# Mutations at the interface of a minibinder with ribosomal protein bL21

The binder covers a surface of bacterial large ribosomal subunit protein bL21 made of several β-strands and the loops beside them, one of which is rich in acidic residues. It is an 80-residue helical minibinder that faces this surface with helices 1 and 3. All structures and binding outcomes here are computed, and none is measured.

Target sequence: MLAVIELGGNQFTVKVGDVIDVKKQDKEVNATITTQALLISDEEGKDTKVGTPTIGGSKVELKVLEQLKGEKVRVFKMKSKKRHMKNRGFRPHITKLEILSIA

Starting binder sequence: DPEASRALRRIIFQIARVLLEIRRGNGRDLRRLFREAERLIRELQRFANEPRFRRYRESLRRLVPAFRREVREYKRALRQ

A model of the two together, with the target as the first chain:
Amino acid sequence: MLAVIELGGNQFTVKVGDVIDVKKQDKEVNATITTQALLISDEEGKDTKVGTPTIGGSKVELKVLEQLKGEKVRVFKMKSKKRHMKNRGFRPHITKLEILSIA
Amino acid sequence: DPEASRALRRIIFQIARVLLEIRRGNGRDLRRLFREAERLIRELQRFANEPRFRRYRESLRRLVPAFRREVREYKRALRQ
Repeated sequence: MLAVIELGGNQFTVKVGDVIDVKKQDKEVNATITTQALLISDEEGKDTKVGTPTIGGSKVELKVLEQLKGEKVRVFKMKSKKRHMKNRGFRPHITKLEILSIA
Repeated sequence: DPEASRALRRIIFQIARVLLEIRRGNGRDLRRLFREAERLIRELQRFANEPRFRRYRESLRRLVPAFRREVREYKRALRQ
């Protein structure tokens, strides 16, 4: 079983057991997140459903594994014609999730 | 049009499966898989513009860019 879901403004193609990193979700570690799927299919493509935009009655359950700060990201600000570069640390918060079920 | 709907679902499934193979990453044929994903996404984009797929237009407007982003992210990860 595979699905396409949307979380944190991004979309993910997943199977049960997959681990994904998404924009911070306000849930505790071990909490469950439920969302609808944009696409659900068996692994052979015999029964594929596509939403308009989501599939009514679909359910994808995810478990919060970790709440993390992401890797440090260099942010450049450009001023005038000459480059003025500032190297600033920025760590977006991410939530690591595991796909528990697709239905 | 049931045949059109089947064709759409099949190509979306094929893209999703190729992306899963890339992400699970056994290292084999990744260049071929990227080319296949890109080809399929271009074909899906053409479907998104056809009136016969109007029922799916909102889904396709979300899926096509998302699939392209996934490909771009995987390519970037491989360069590291």

Each mutant is made from the best design so far and compared with it. Mutations always refer to the binder.

## The middle of the interface

The first mutant is A16M/E73Q. Binder Ala16, on helix 1, only grazes target Leu2 and Thr13, and Glu73, on helix 3, has no stable contact. Computed against the starting design, the pair is strongly positive for binding, and both mutations are kept. Met16 lies against target Leu2, Ala3, Val4, Thr13 and Leu39, while Gln73 brushes target Asn10, Gln11 and Phe12. The long, flexible methionine probably fills a largely nonpolar space that alanine leaves open, although neither mutation is tested alone.

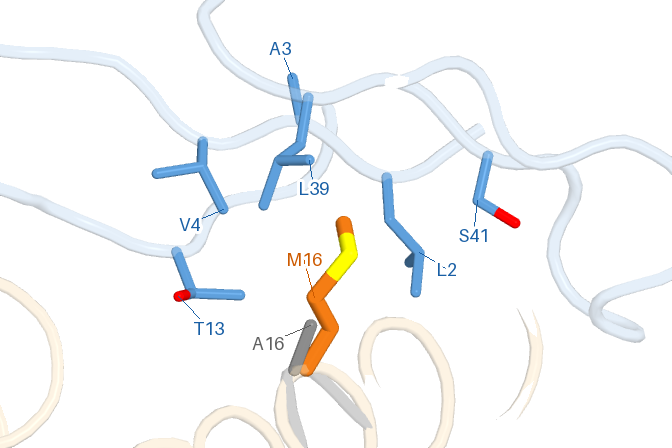
A16M, with the old side chain in gray, the new one in orange, and target Leu2, Ala3, Val4, Thr13, Leu39 and Ser41 in blue. These views use one predicted model apiece and draw its polar contacts as dashes; the discussion ignores those that don't recur across predictions.

E43Q/A66I alters binder Glu43, which sits on helix 2 without a lasting target contact, and Ala66 on helix 3, which just reaches target Gln11. Once these mutations are made, the binder is predicted to grip more tightly, and both are carried forward. Gln43 remains out of contact, whereas Ile66 meets target Leu38. Added nonpolar packing is a plausible cause, but removing a negative charge may also suit this acidic site.

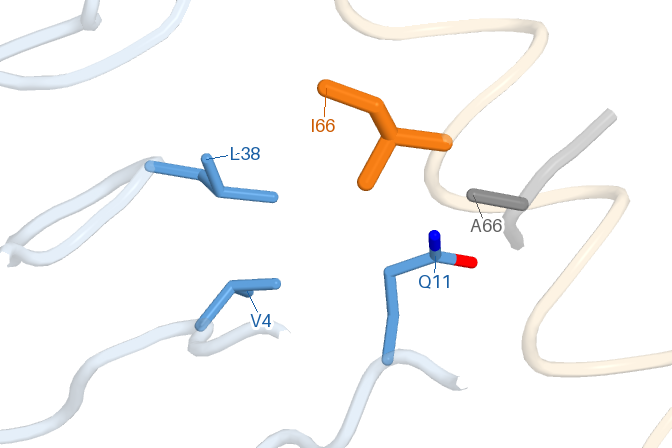
A66I beside target Val4, Gln11 and Leu38.

## The margins of the site

R9M/L20N changes two helix 1 residues. Arg9 hydrogen-bonds to the backbone of target Lys46 and lies along Asp47 and Thr48, while binder Leu20 rests on target Thr13 and Val14. In the prediction, this mutant looks like a large step backward. The binder adopts a different pose, with Met9 against target Ser41, Glu44 and Gly45 and Asn20 disengaged. Losing either the polar side chain at 9 or the nonpolar one at 20 could be responsible.

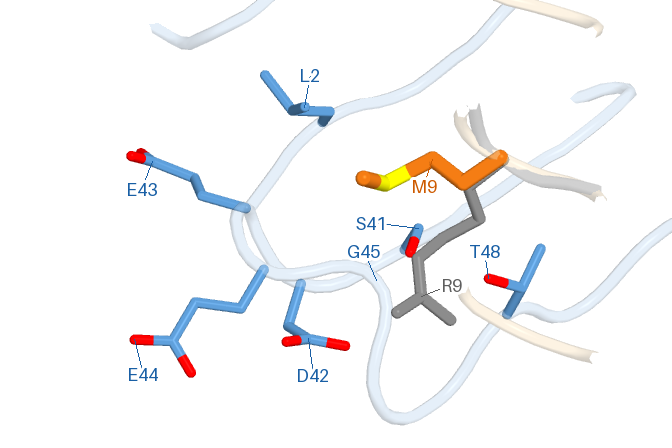
R9M, with the old binder laid onto the new pose, near target Ser41, Glu44, Gly45 and Thr48.

R10F/R23Q also lies on helix 1. Arg10 skims target Glu44 and Gly45. Arg23 hydrogen-bonds to the backbone of target Thr13, forms a salt bridge with target Asp18 and touches target Ile20. The mutant is expected to bind far less strongly than the best design so far. Phe10 scarcely reaches the target, and Gln23 keeps only glancing contacts. Glutamine lacks the charge and reach of arginine, which may explain the loss, though Phe10 could contribute.

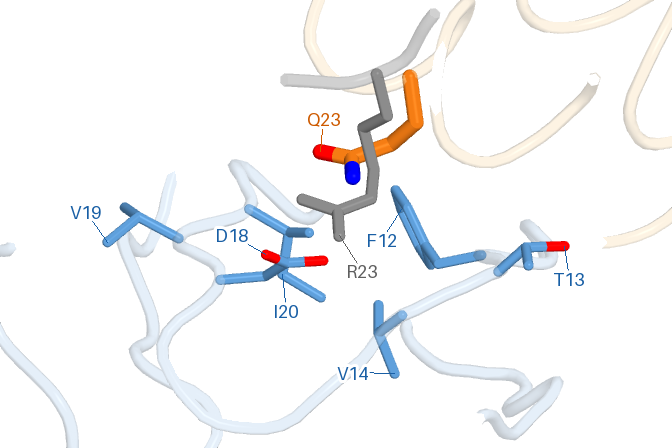
R23Q with target Thr13, Asp18, Val19 and Ile20.

On helix 3, E70D/Y74Q shortens two side chains. Glu70 lies across target Gln11, Phe12 and Thr13, hydrogen-bonding to the backbone and side chain of Thr13, and binder Tyr74 lightly touches the same stretch. The change badly hurts predicted binding. Asp70 retains only the bond to the threonine side chain, Gln74 loses contact, and binder Arg23 loses its salt bridge. Aspartate may be too short to engage the strand fully, but this pair does not isolate its effect.

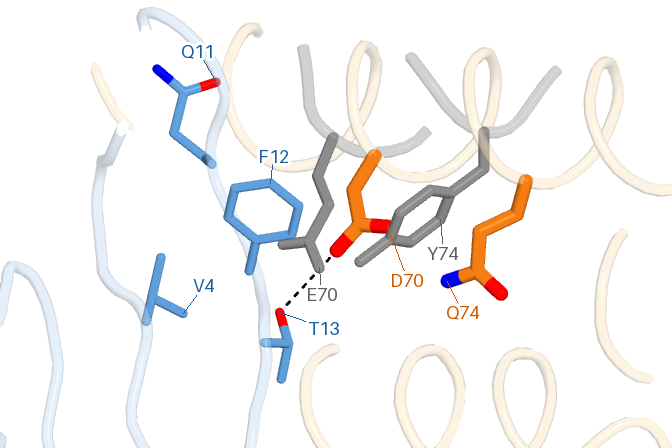
E70D/Y74Q opposite target Val4, Gln11, Phe12 and Thr13.

## The nonpolar patch and the acidic loop

M16F/L19M replaces binder Met16, now seated among target Leu2, Ala3, Thr13, Leu39 and Ser41, and binder Leu19, which grazes target Thr13. The computed result is strongly negative for binding. The pose changes, placing Phe16 against target Leu2, Ser41, Glu44 and Gly45 and leaving Met19 without a steady partner. A rigid ring may not fit where methionine can bend into place.

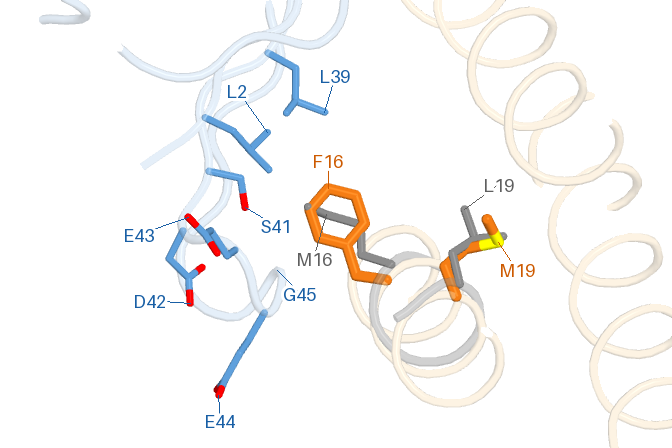
M16F/L19M, with the old binder laid onto the new pose, near target Leu2, Leu39, Ser41, Glu44 and Gly45.

F13Y adds a hydroxyl to a helix 1 ring that contacts target Leu2 and loop residues Glu43, Glu44 and Gly45. With this mutation, the binder is predicted to grip about as tightly as before, and it is not adopted. Tyr13 keeps most of the packing and hydrogen-bonds to the backbone of target Glu43. The new bond may merely repay the cost of taking the hydroxyl out of water.

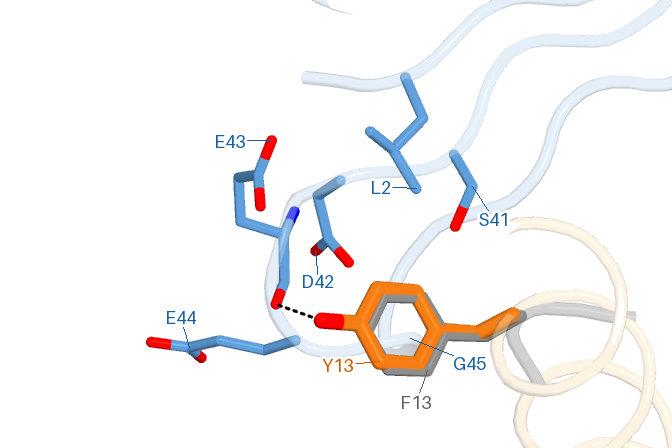
F13Y beside target Leu2 and the stretch from Ser41 to Gly45.

L63K puts a charge on helix 3, where Leu63 lies against target Leu39 and Val50. As modelled, the mutant looks like a major setback. Lys63 touches the same residues and adds a hydrogen bond to the backbone of target Gly51. That bond probably cannot offset the cost of placing a charged group beside nonpolar side chains.

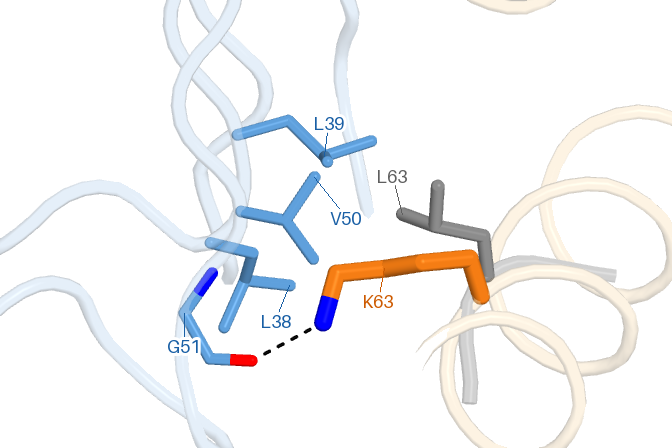
L63K with target Leu38, Leu39, Val50 and Gly51.

## The strand around target Thr13

E70D alone removes a methylene from the glutamate that spans target Gln11 to Thr13 and bonds to the threonine's backbone and hydroxyl. The mutant is computed to bind much less strongly than the best design so far. Asp70 holds only the hydroxyl, and the pose shifts. Since the charge is unchanged, reach appears to be what matters, and this mutation could by itself account for the E70D/Y74Q result.

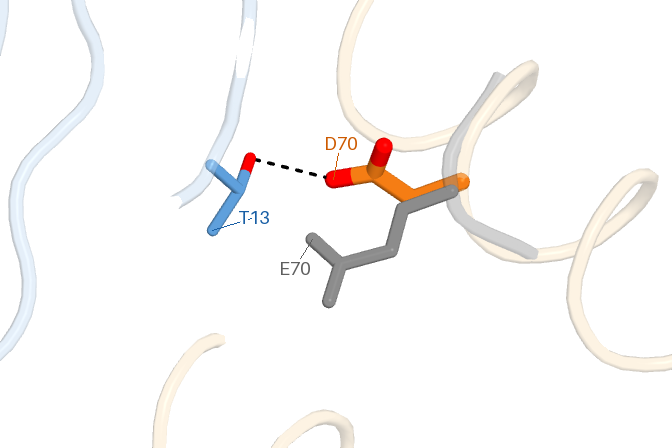
E70D at target Thr13, with the old binder laid onto the new pose.

R23I replaces the arginine that links the target's Thr13 backbone, Asp18 and Ile20. The change severely hurts modelled binding. Ile23 makes no lasting contact, and a new hydrogen bond from binder Tyr74 to the Thr13 backbone does not compensate. Taken with the glutamine mutant, this suggests that position 23 needs a long, positively charged hydrogen-bond donor.

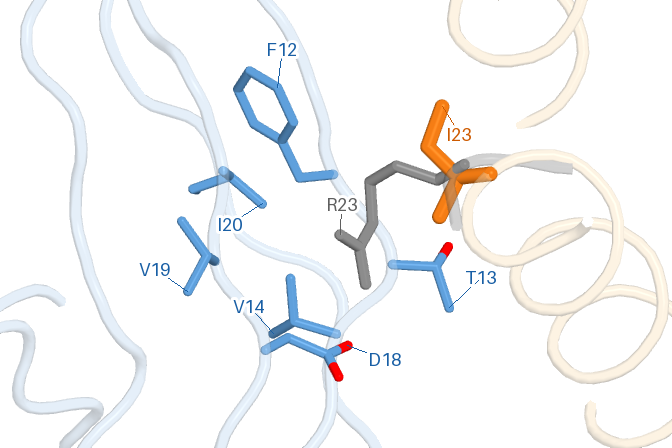
R23I facing target Thr13, Val14, Asp18 and Ile20.

## Along the face of helix 1

In I12Q/R69D, the original Ile12 sits against target Leu39 and Thr48, and Arg69, on helix 3, against target Gln11. Computed against the best design so far, the pair is strongly negative for binding. Gln12 keeps target Thr48 but loses Leu39, and Asp69 hardly reaches target Gln11. Reduced nonpolar packing, an added negative charge, or both may be the cause.

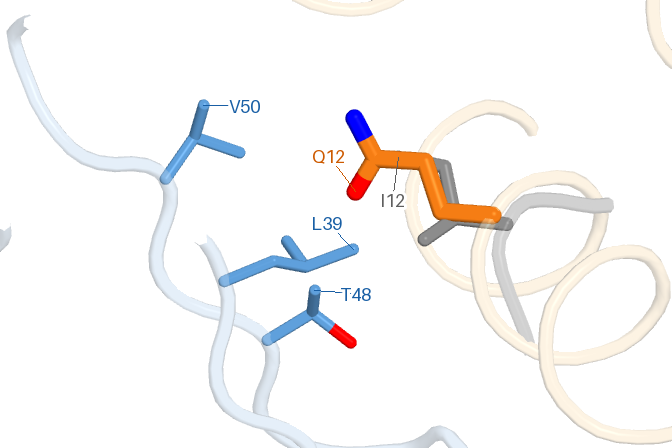
I12Q near target Leu39, Thr48 and Val50.

M16P/R24F replaces Met16, in its niche between target Leu2, Thr13 and Leu39, and binder Arg24, which pairs with target Asp18 but lies near the like charge of Lys15. Once both mutations are made, the binder is expected to grip far more loosely. Pro16 contacts only target Leu2, and Phe24 merely brushes target Asp18. Proline probably leaves the niche underfilled and may distort the helix, and the lost salt bridge could add to the cost.

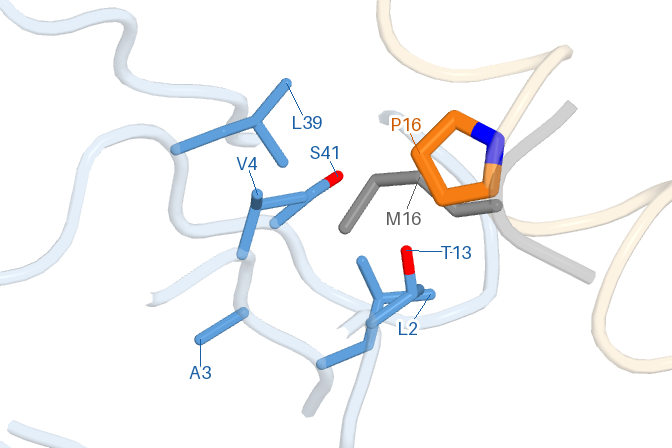
M16P among target Leu2, Ala3, Val4, Thr13, Leu39 and Ser41.

L20I moves the branch point of the side chain resting on target Thr13 and Val14. In the prediction, this mutant looks like an improvement, and it becomes the best design so far. Binder Ile20 keeps those contacts and adds target Leu2 and Lys15. Binder Leu19 also settles against target Thr13, although Ile66 leaves target Leu38. The two isomers are alike in size and polarity, so a closer match of shape is the likely reason.

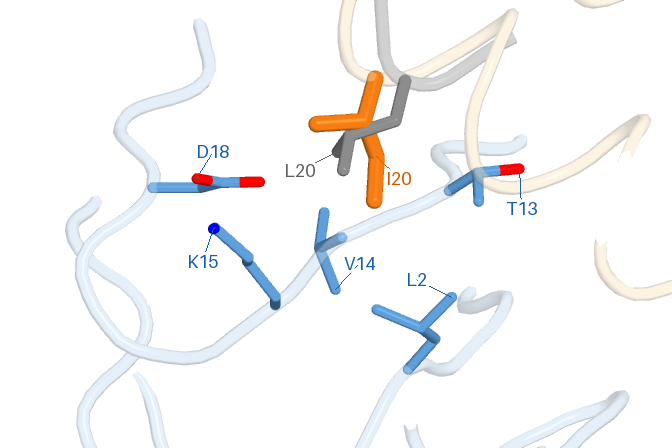
L20I with target Leu2, Thr13, Val14, Lys15 and Asp18.

R9N/R23L removes arginines at opposite ends of this face. Arg9 holds the target from Lys46 to Thr48, and Arg23 engages target Thr13, Asp18 and Ile20. The mutant is predicted to bind far less strongly. It cannot be placed reliably on the target, so no contacts are available to explain the result, although it agrees with the effect of R23I.

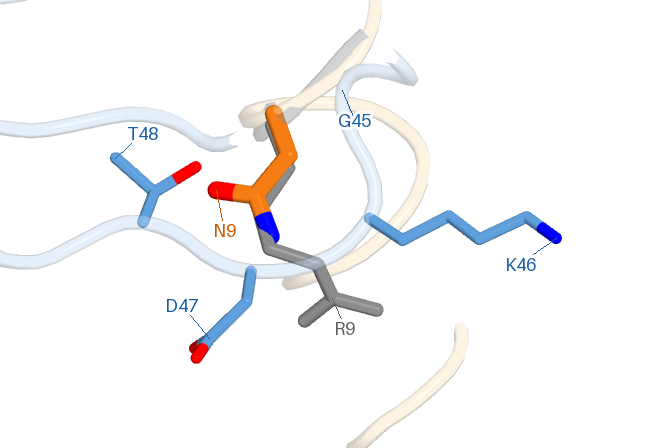
R9N, with the mutant laid onto the earlier design's pose, beside target Gly45, Lys46, Asp47 and Thr48.

## Loop and strand contacts of both helices

R9N/F13Y changes Arg9, bonded to the backbone of target Lys46, and Phe13, which lies between target Leu2 and the acidic loop. The change is neutral for predicted binding and is not kept. Asn9 preserves the arginine's contacts and adds a hydrogen bond to target Thr48, while Tyr13 bonds to the backbone of target Glu43. Position 9 therefore seems not to need a charge, which points to R23L as the main liability in the preceding mutant.

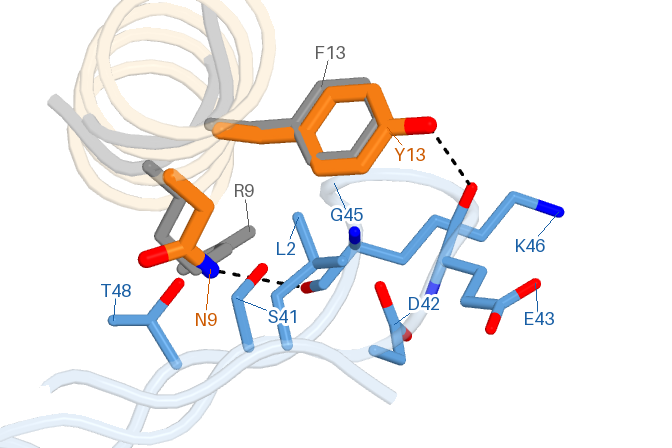
R9N/F13Y with target Leu2, Glu43, Gly45, Lys46 and Thr48.

R23L/Y74M replaces Arg23, the partner of target Thr13 and Asp18, and Tyr74, which only skims target Phe12 and Thr13. The computed outcome is strongly negative for binding. No dependable pose emerges, so the cause cannot be read from contacts. A role for Met74 is not excluded, but every mutant lacking Arg23 fares much worse.

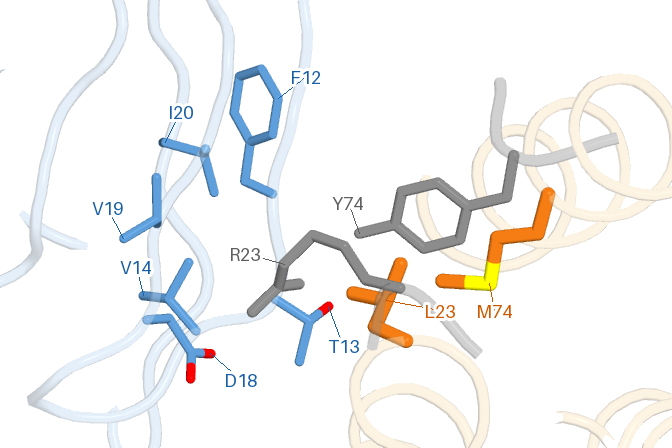
R23L/Y74M near target Phe12, Thr13, Asp18 and Ile20.

F13Y is next made alone in the design carrying L20I, where Phe13 still touches target Leu2, Glu43, Glu44 and Gly45. With tyrosine in place, the modelled grip is about as tight as before, and phenylalanine stays. Tyr13 gains the bond to the backbone of target Glu43 but loses contact with Glu44. The ring seems to supply what this position needs, with no net gain from the hydroxyl.

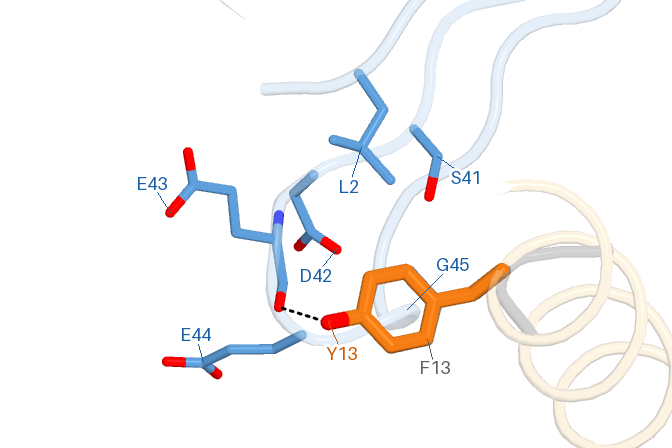
F13Y alongside target Leu2, Glu43, Glu44 and Gly45.

F13R/R62H replaces the same ring, set against target Leu2 and the acidic loop, together with helix 3 residue Arg62, which grazes target Gly51 and Thr52. As computed, this mutant looks like a large step backward. Arg13 touches target Glu43 and Glu44 but not Leu2, binder Ile20 also loses Leu2, and His62 has no stable contact. Charge attraction to the loop may be a poor substitute for aromatic packing, although the share of R62H is unknown.

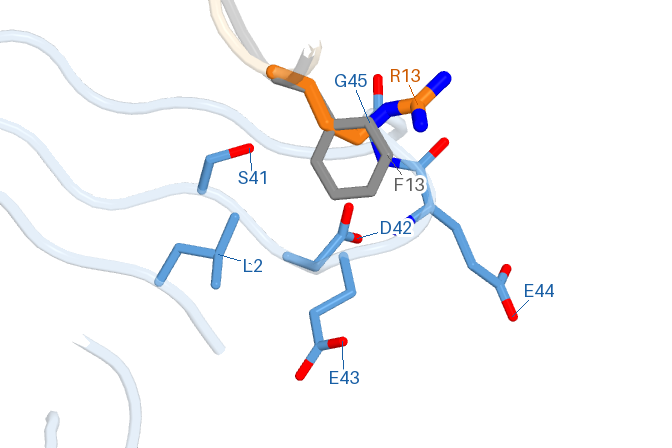
F13R beside target Leu2, Asp42, Glu43 and Glu44.

I66F/Q73H introduces rings on helix 3, where Ile66 now contacts target Gln11 and Gln73 contacts target Asn10 and Phe12. The mutant is expected to bind much less strongly than the best design so far. Phe66 spreads over target Val4, Gln11, Phe12 and Thr13, but His73 disengages, the pose shifts, and binder Arg9 loses its bond to target Lys46. The larger residue at 66 may lever the binder out of position, or the lost contacts at 73 may matter.

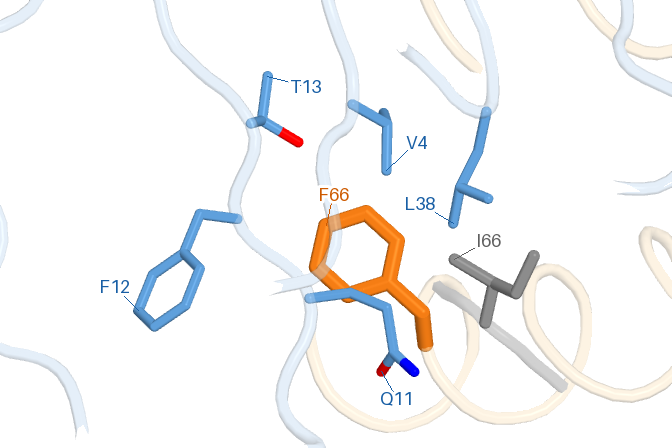
I66F with target Val4, Gln11, Phe12, Thr13 and Leu38.

## The whole interface

The best design overall carries A16M/L20I/E43Q/A66I/E73Q. It is predicted to bind far better than the starting design, and its interface is modelled with confidence.

Final binder sequence: DPEASRALRRIIFQIMRVLIEIRRGNGRDLRRLFREAERLIRQLQRFANEPRFRRYRESLRRLVPIFRREVRQYKRALRQ

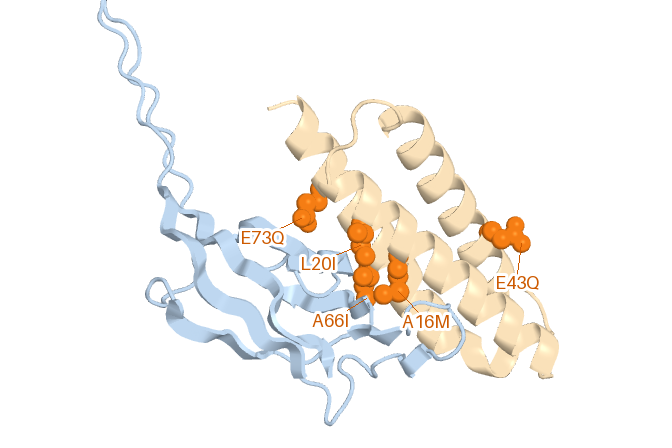
The final complex, with the target in pale blue, the binder in pale orange and the side chains that differ from the start as orange spheres.

The predictions favor a closely fitted nonpolar centre over target Leu2, Val14, Leu39 and Val50. On the binder, this means isoleucine at 12 and 20, phenylalanine or tyrosine at 13, flexible methionine at 16 and leucine at 63, with a medium-sized aliphatic residue nearby at 66. The preferences at 12, 16 and 66 rest on paired mutations and are less certain.

Around that centre, they favor long polar side chains that reach the backbone of target Thr13: binder Arg23, which also pairs with target Asp18, and binder Glu70, which also bonds to the threonine hydroxyl. At position 9, either arginine or asparagine can hold the backbone of target Lys46. The predictions disfavor shortening Glu70, replacing Arg23 and putting charge into the nonpolar centre, and probably also proline at 16 or bulky rings at 16 and 66. An added hydrogen bond is not enough in itself, as Tyr13 and Lys63 each make one without improving predicted binding.